A lone tyrosine sits among loops rich in proline, methionine and isoleucine at this site on bacterial (S)-1-phenylethanol dehydrogenase. Facing it is a helical minibinder of 91 residues. All structures and binding effects here are computed, not measured, and may be mistaken.

Target sequence: MTVLKPSHEGRVALVTGAARGIGQAIALKLAGHGAKLVLWDMDESQETAGMIEGANLIVTGDVSSAADWERIDREVQERFGGTDIVVNNAGMGSPKPIDELDIELWRKTFSINLDAHFLSAKQFVPQMRAKGWGRFVNISSNSIGLAIPGMSHYMASKMGVIGFVRGLANDVAASGITVNAVLPSITNTRLTQDMPEEEKRRTWETQAIKRFAEPSDIAGAICFLTSEDASFITGQALPVDGGQYKIS

Starting binder: MKIKIWRIFEEMAKEIRKEAKKDGISEEEVEELLFQMNTIILMYAENEGDIDEVKRLFRKILREKFKDPDSVDNIMAVADIVQEELEKEES

In silico complex, binder last:
């Protein structure tokens, strides 16, 4: 007997980088499937919160700060009783050629793109173990498979996400926790909409699906990976890029 | 402004094709180069990057691709001219 209900009903989902773009689309998608949302950004997430009909909590903080993860967990515990789903979407990375890349930018890139994922696990794995259920989806990038100059710090950090996902998955699988990476391509924004038409085509021409990804394309994959139906998928890296970068 | 960078790049791409023919760089190689440059623009814009840093990176990429240093100078001169023109339009 199958009982149909919203796939994320009763779940609390924390999304970093939730104020705009892919993070906003993820939050909206999960809320539309019944999740309660914790919306985390350095910027205020008021616009995203206003688009959600269900329960949500706006938080601000630095994803590289252990103290901020502790504080925000306490806020979520008080409001919703805990966290079931963590989507680590916040990231940074401006191109910087090796000749100009300094240790400070290297470390900052890692602190945001990788260390934050570790901090989220330190904070939430214990409560997910106690519950016997949890989901981590960590955002990497399909650019790790492309020949783009100036990206050594960025690619190192985004490859590190895949490594961390593999290792963490092994540590937590017995507790009903899955851990996966998603690797998005260039996603449609105002900047891509303003591109000359020849440049738009050039960007997606190497994809099998000949268009820019929409934030909702990425959100759909996240929604599936955080559902009950994805319980046997863990430790994986999934490109969501229209077939541009094939890693398996 | 983001629209400004695309206008600059558009004119650079025309000069890149012109210089590539002189330097014997294939059309396939040019398409790969332009793809790399497009991606760099998009990543800098997403991180509120400085247009001058983008131009410095482009100069380095071009120097590695073109054998004739005059080709790189010609391409970057186009970028400088277009940028100067666009800045006058803003004032």
């Amino acid at each position: 007997m199958t009982v149909l209900k919203p796939s994320h009903e009763g779940r609390v989902a924390l999304v970093t980088g939730a104020a705009r773009g892919i993070g906003q689309a993820i939050a909206l998608k999960l809320a539309g499937h019944g999740a309660k949302l914790v919306l985390w950004d350095m910027d205020e997430s008021q616009e995203t919160a206003g688009m959600i009909e269900g329960a949500n909590l706006i938080v601000t903080g630095d994803v590289s700060s252990a103290a901020d993860w502790e504080r925000i967990d306490r806020e979520v515990q008080e409001r919703f009783g805990g966290t079931d789903i963590v989507v680590n979407n916040a990231g940074m990375g401006s191109p910087k050629p090796i000749d100009e890349l300094d240790i400070e930018l290297w470390r900052k890139t890692f602190s945001i793109n990788l260390d934050a994922h570790f901090l989220s696990a330190k904070q939430f794995v214990p409560q997910m173990r106690a519950k016997g259920w949890g989901r981590f989806v960590n955002i990497s990038s399909n650019s790790i498979g492309l020949a783009i100059p100036g990206m050594s710090h960025y690619m190192a950090s985004k490859m590190g996400v895949i490594g961390f996902v593999r290792g963490l998955a092994n540590d937590v699988a017995a507790s009903g926790i899955t851990v996966n990476a998603v690797l998005p391509s260039i996603t449609n924004t105002r900047l891509t909409q303003d591109m000359p038409e020849e440049e738009k085509r050039r960007t997606w021409e190497t994809q099998a699906i000949k268009r820019f990804a929409e934030p909702s394309d990425i959100a759909g994959a996240i929604c599936f990976l955080t559902s009950e139906d994805a319980s046997f998928i863990t430790g994986q890296a999934l490109p969501v890029d229209g077939g541009q970068y094939k890693i398996s | 402004m983001k629209i400004k960078i695309w206008r600059i790049f558009e004119e650079m791409a025309k000069e890149i094709r012109k210089e590539a023919k002189k330097d014997g760089i294939s059309e396939e190689e040019v398409e790969e180069l332009l793809f790399q440059m497009n991606t760099i623009i998009l990543m800098y814009a997403e991180n509120e990057g400085d247009i001058d840093e983008v131009k410095r990176l482009f100069r380095k990429i071009l120097r590695e691709k073109f054998k004739d240093p005059d080709s790189v100078d010609n391409i970057m001169a186009v970028a400088d001219i277009v940028q100067e023109e666009l800045e006058k339009e803003e004032s």

The binder's second helix lies across target P95, I148, Y154 and I186, with its first helix near target D194 and its third near target P97.

Is A13L/Q36L predicted to bind more tightly or more loosely than the start? Far more loosely. Binder Q36 normally hydrogen-bonds to the backbone of target A147, while A13 has no lasting contact. Leucine cannot form that bond, but the mutant has no reliable placement, so the cause is uncertain.

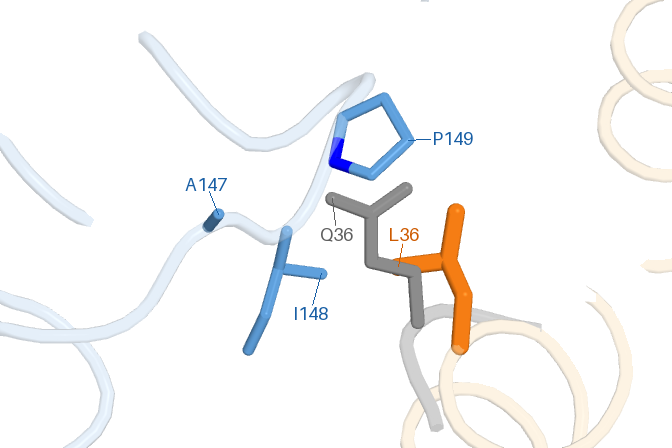
Q36L beside target A147, I148 and P149, with the old side chain gray, the new orange and target residues blue. In every panel, a dashed line is a polar contact in that particular model; the discussion ignores those that don't recur across predictions.

Does Q36L/L42E weaken the predicted interaction? Yes, severely, and no dependable binding arrangement emerges. Besides losing the glutamine again, this mutant puts a charge where binder L42 nestles among target I186, L191, T192 and M195. Burying glutamate in this largely nonpolar patch is probably costly.

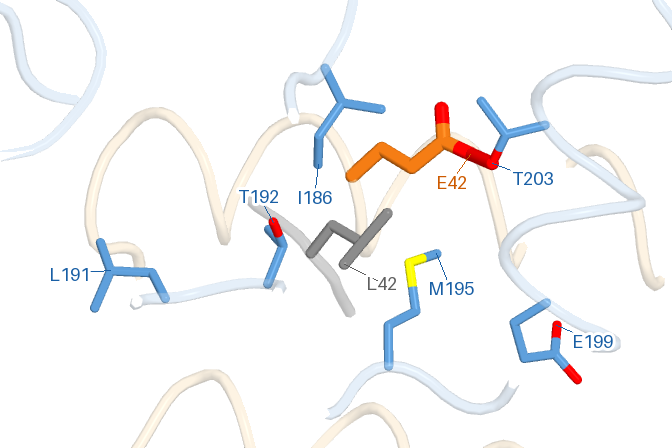
L42E among target I186, L191, T192 and M195.

With T39I, does the modelled binder hold on any differently? Yes, it holds on better. Threonine, midway along the second helix, touches target I148; isoleucine also reaches I186. A larger, nonpolar side chain plausibly suits these greasy neighbours. This mutant becomes the running best.

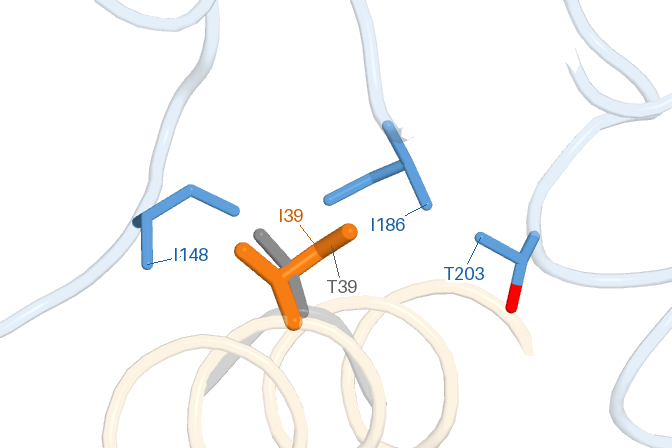
T39I with target I148, I186 and T203.

True or false: I3K/E10Q is expected to bind less well than the running best? False; it binds better, and both substitutions stay. These first-helix positions still touch target D194 and P196 respectively, while binder W6 trades target L191 for E199. Adding lysine and removing an acid may suit this acidic stretch, though neither change is tested alone.

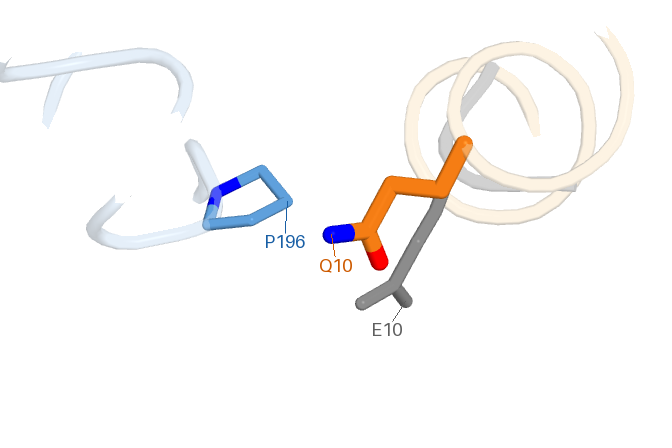
E10Q against target P196.

Does L42V/M43I damage predicted binding? It does, badly. In the central helix, binder position 42 exchanges target M195 for L191, and position 43 keeps target M151 and Y154 but loses P95. Shorter side chains branched near the backbone may fit poorly here, and they also favor helices less.

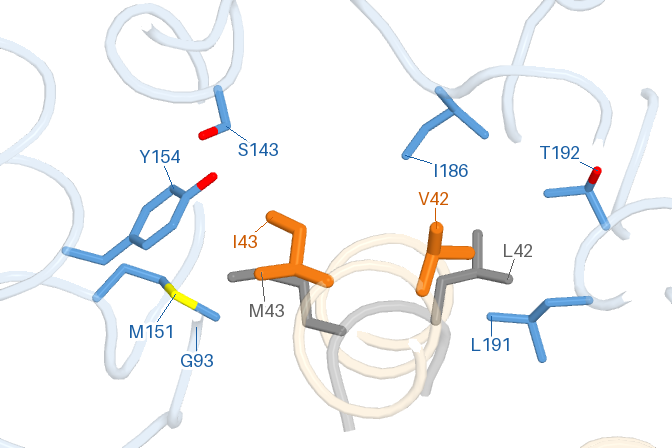
L42V/M43I near target M151, Y154, I186, L191 and T192.

Is Q36R/L42K a help, a hindrance or neither for computed binding? A major hindrance, leaving no trustworthy model of the complex. The original residues bond to target A147 and rest against I186, T192 and M195. Lysine at 42, like glutamate, probably resists burial, although the arginine may contribute.

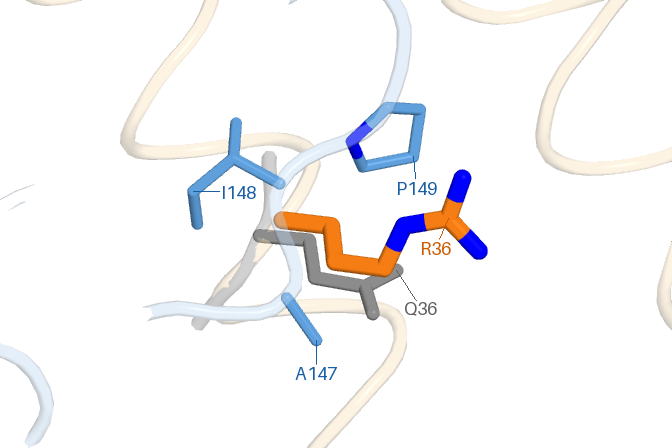
Q36R, overlaid on the earlier design's pose, beside target A147, I148 and P149.

Should we expect E32Q/F35L/K60E to bind more tightly or more loosely? More loosely. Binder position 32 has only a glancing contact to lose, but leucine at 35 gives up target L146 and I148, retaining R202 and T203. Reversing the charge at 60 removes a salt bridge to target D99 and contact with P97. Either loss could matter.

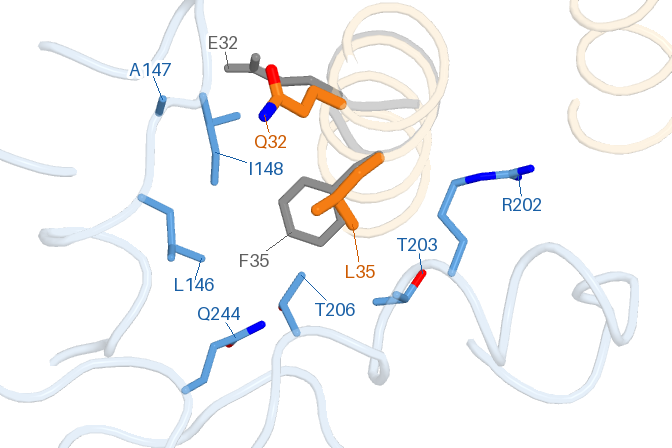
E32Q/F35L near target L146, A147, I148, R202 and T203.

Does L34Q/I61N weaken the modelled interaction? Yes, greatly. Binder positions 34 and 61 still touch target R202 and P149 respectively, so their contacts do not explain the drop. Polar replacements might disturb packing between the binder's own helices.

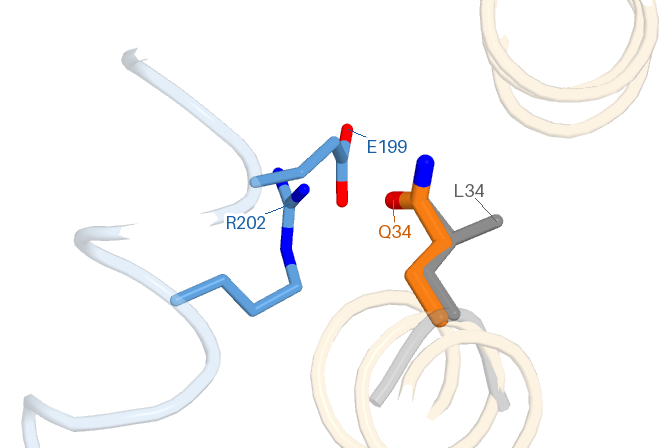
L34Q beside target E199 and R202.

If we swap in F35L/E46Q/L57E, does the predicted grip change? Yes, it loosens sharply. Binder position 35 again loses target L146 and I148, while 46 stays against L191. In the third helix, glutamate at 57 still touches target P97 but lies near E100, where repulsion may compound the lost packing.

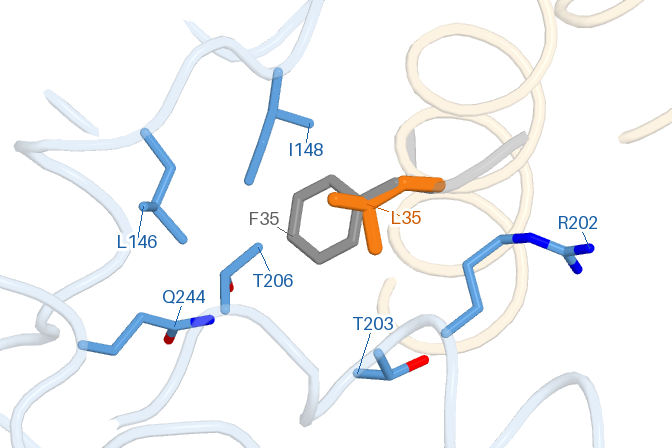
F35L with target L146, I148, R202 and T203.

True or false: K2W/Q36Y lowers predicted binding? False; it binds about as well, and the running best stands. Binder position 2 loses target L191. Tyrosine at 36 keeps the backbone bond to target A147 and adds packing against A147 and I148, suggesting there is room for a larger hydrogen-bonding residue.

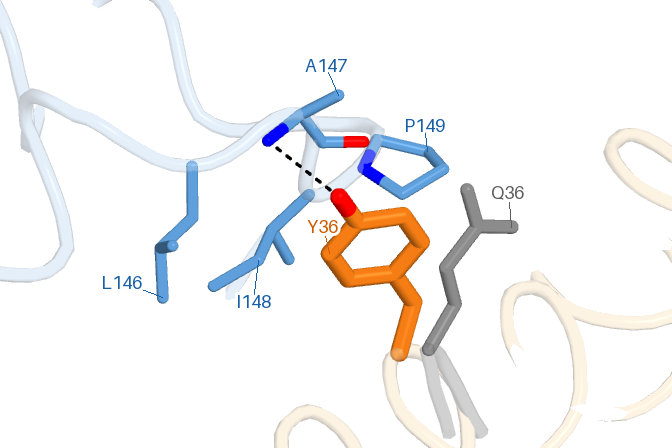
Q36Y beside target L146, A147, I148 and P149.

Does K2S/A13I/Y44A harm computed binding? It doesn't; binding improves, and all three substitutions carry forward. Binder position 2 leaves target L191 to hydrogen-bond with D194, and 13 now reaches E199. Alanine at 44 still touches target P95 but loses S94 and the bond to P95's backbone. The first-helix gains may outweigh those losses, though the credit cannot be divided.

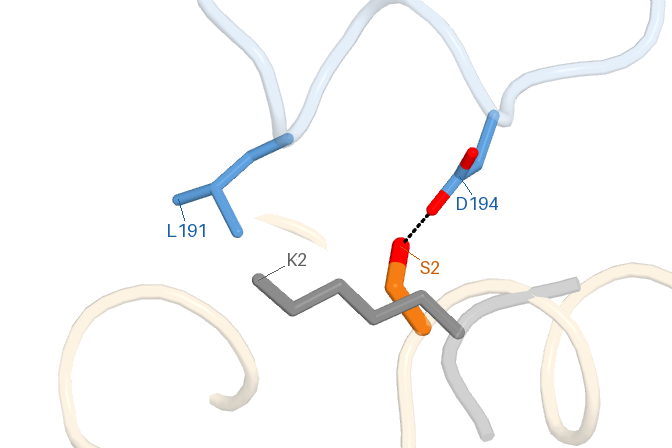
K2S near target L191 and D194.

Does L57M help or hinder predicted binding? Neither, really, so leucine stays. Methionine extends this third-helix contact from target P97 to K96 and P149, while binder I13 loses target E199. Touching more residues need not mean holding tighter.

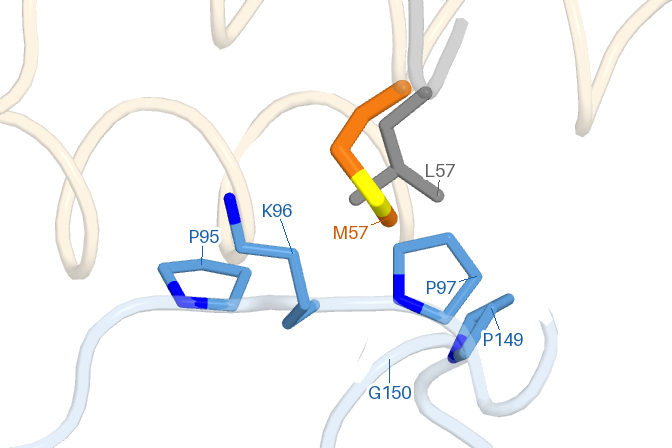
L57M against target K96, P97 and P149.

Is K3T/A45F/K60W predicted to bind more tightly or more loosely than the running best? About the same, and it is not kept. Binder position 3 nearly leaves target D194, while phenylalanine at 45 settles against L191. Tryptophan at 60 trades salt bridges with target D99 and E100 for contact with P149. Added packing may offset lost charge pairing.

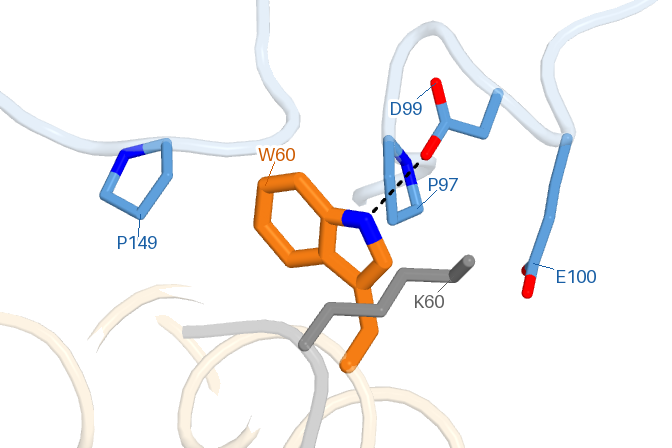
K60W near target P97, D99, E100 and P149.

Does A44Q/E53D weaken the computed interaction? No, it is essentially unaffected, and the running best remains. Glutamine at 44 touches target P95 as alanine does, and binder position 53 loses only a faint contact with target K96. Both positions appear tolerant.

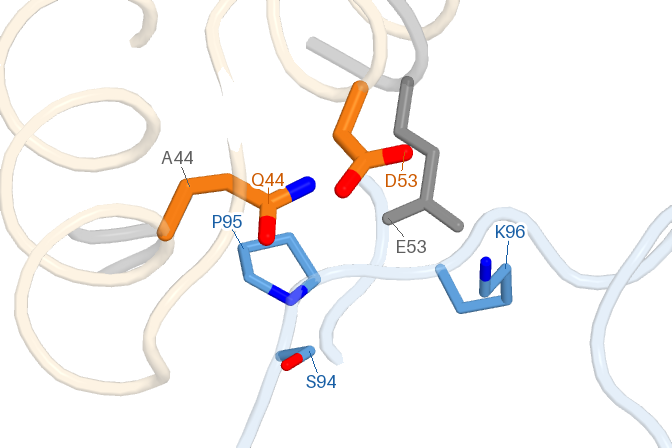
A44Q/E53D beside target S94, P95 and K96.

With N38I/A45F/E46I, does the modelled binder hold on differently? Yes, it loses much of its hold. Binder N38 hydrogen-bonds to target E199 and T203; isoleucine merely touches E199 and R202. Position 46 leaves target L191, which 45 only grazes, and binder L42 loses target T192 and M195. Since A45F appears in an earlier neutral mutant, the isoleucines are the likelier causes.

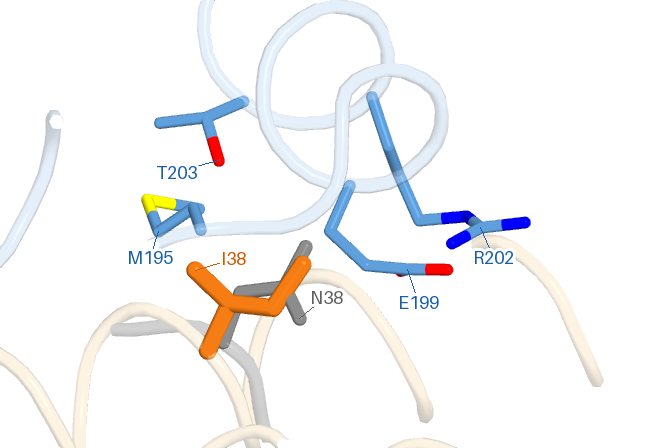
N38I among target M195, E199, R202 and T203.

The best design overall is K2S/I3K/E10Q/A13I/T39I/Y44A, predicted to bind far better than the start, with a confidently modelled interface.

Final binder: MSKKIWRIFQEMIKEIRKEAKKDGISEEEVEELLFQMNIIILMAAENEGDIDEVKRLFRKILREKFKDPDSVDNIMAVADIVQEELEKEES

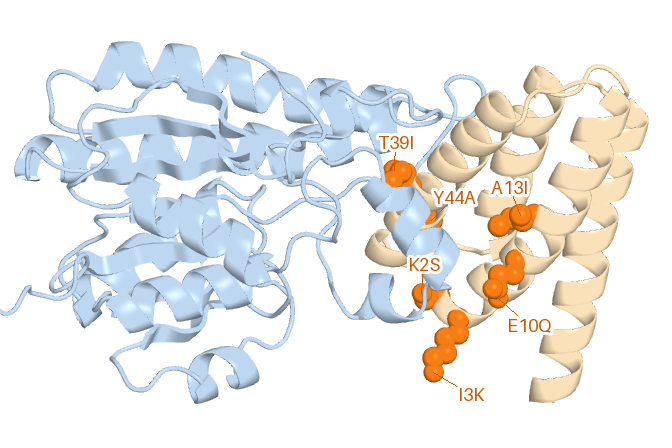
The final complex, target pale blue and binder pale orange, with side chains that differ from the start as orange spheres.

The predictions favor a nonpolar face on the binder's second helix: F35 against target I148, I39 spanning I148 and I186, L42 against I186 and M195, and M43 reaching P95 and Y154. Only I39's benefit is isolated. Alongside these, they favor hydrogen-bonding side chains at binder 36, for target A147, and at 38, for E199 and T203.

On the first helix, the favored combination is S2 and K3 near target D194, neutral Q10 by P196, and I13 against E199. Binder positions 34, 57 and 61 seem best left hydrophobic, while 44 needs no large ring. Judging from combined substitutions, avoid charge at 42, shorter branched residues at 42 and 43, leucine at 35 or 36, isoleucine at 38, and acids facing target D99 and E100.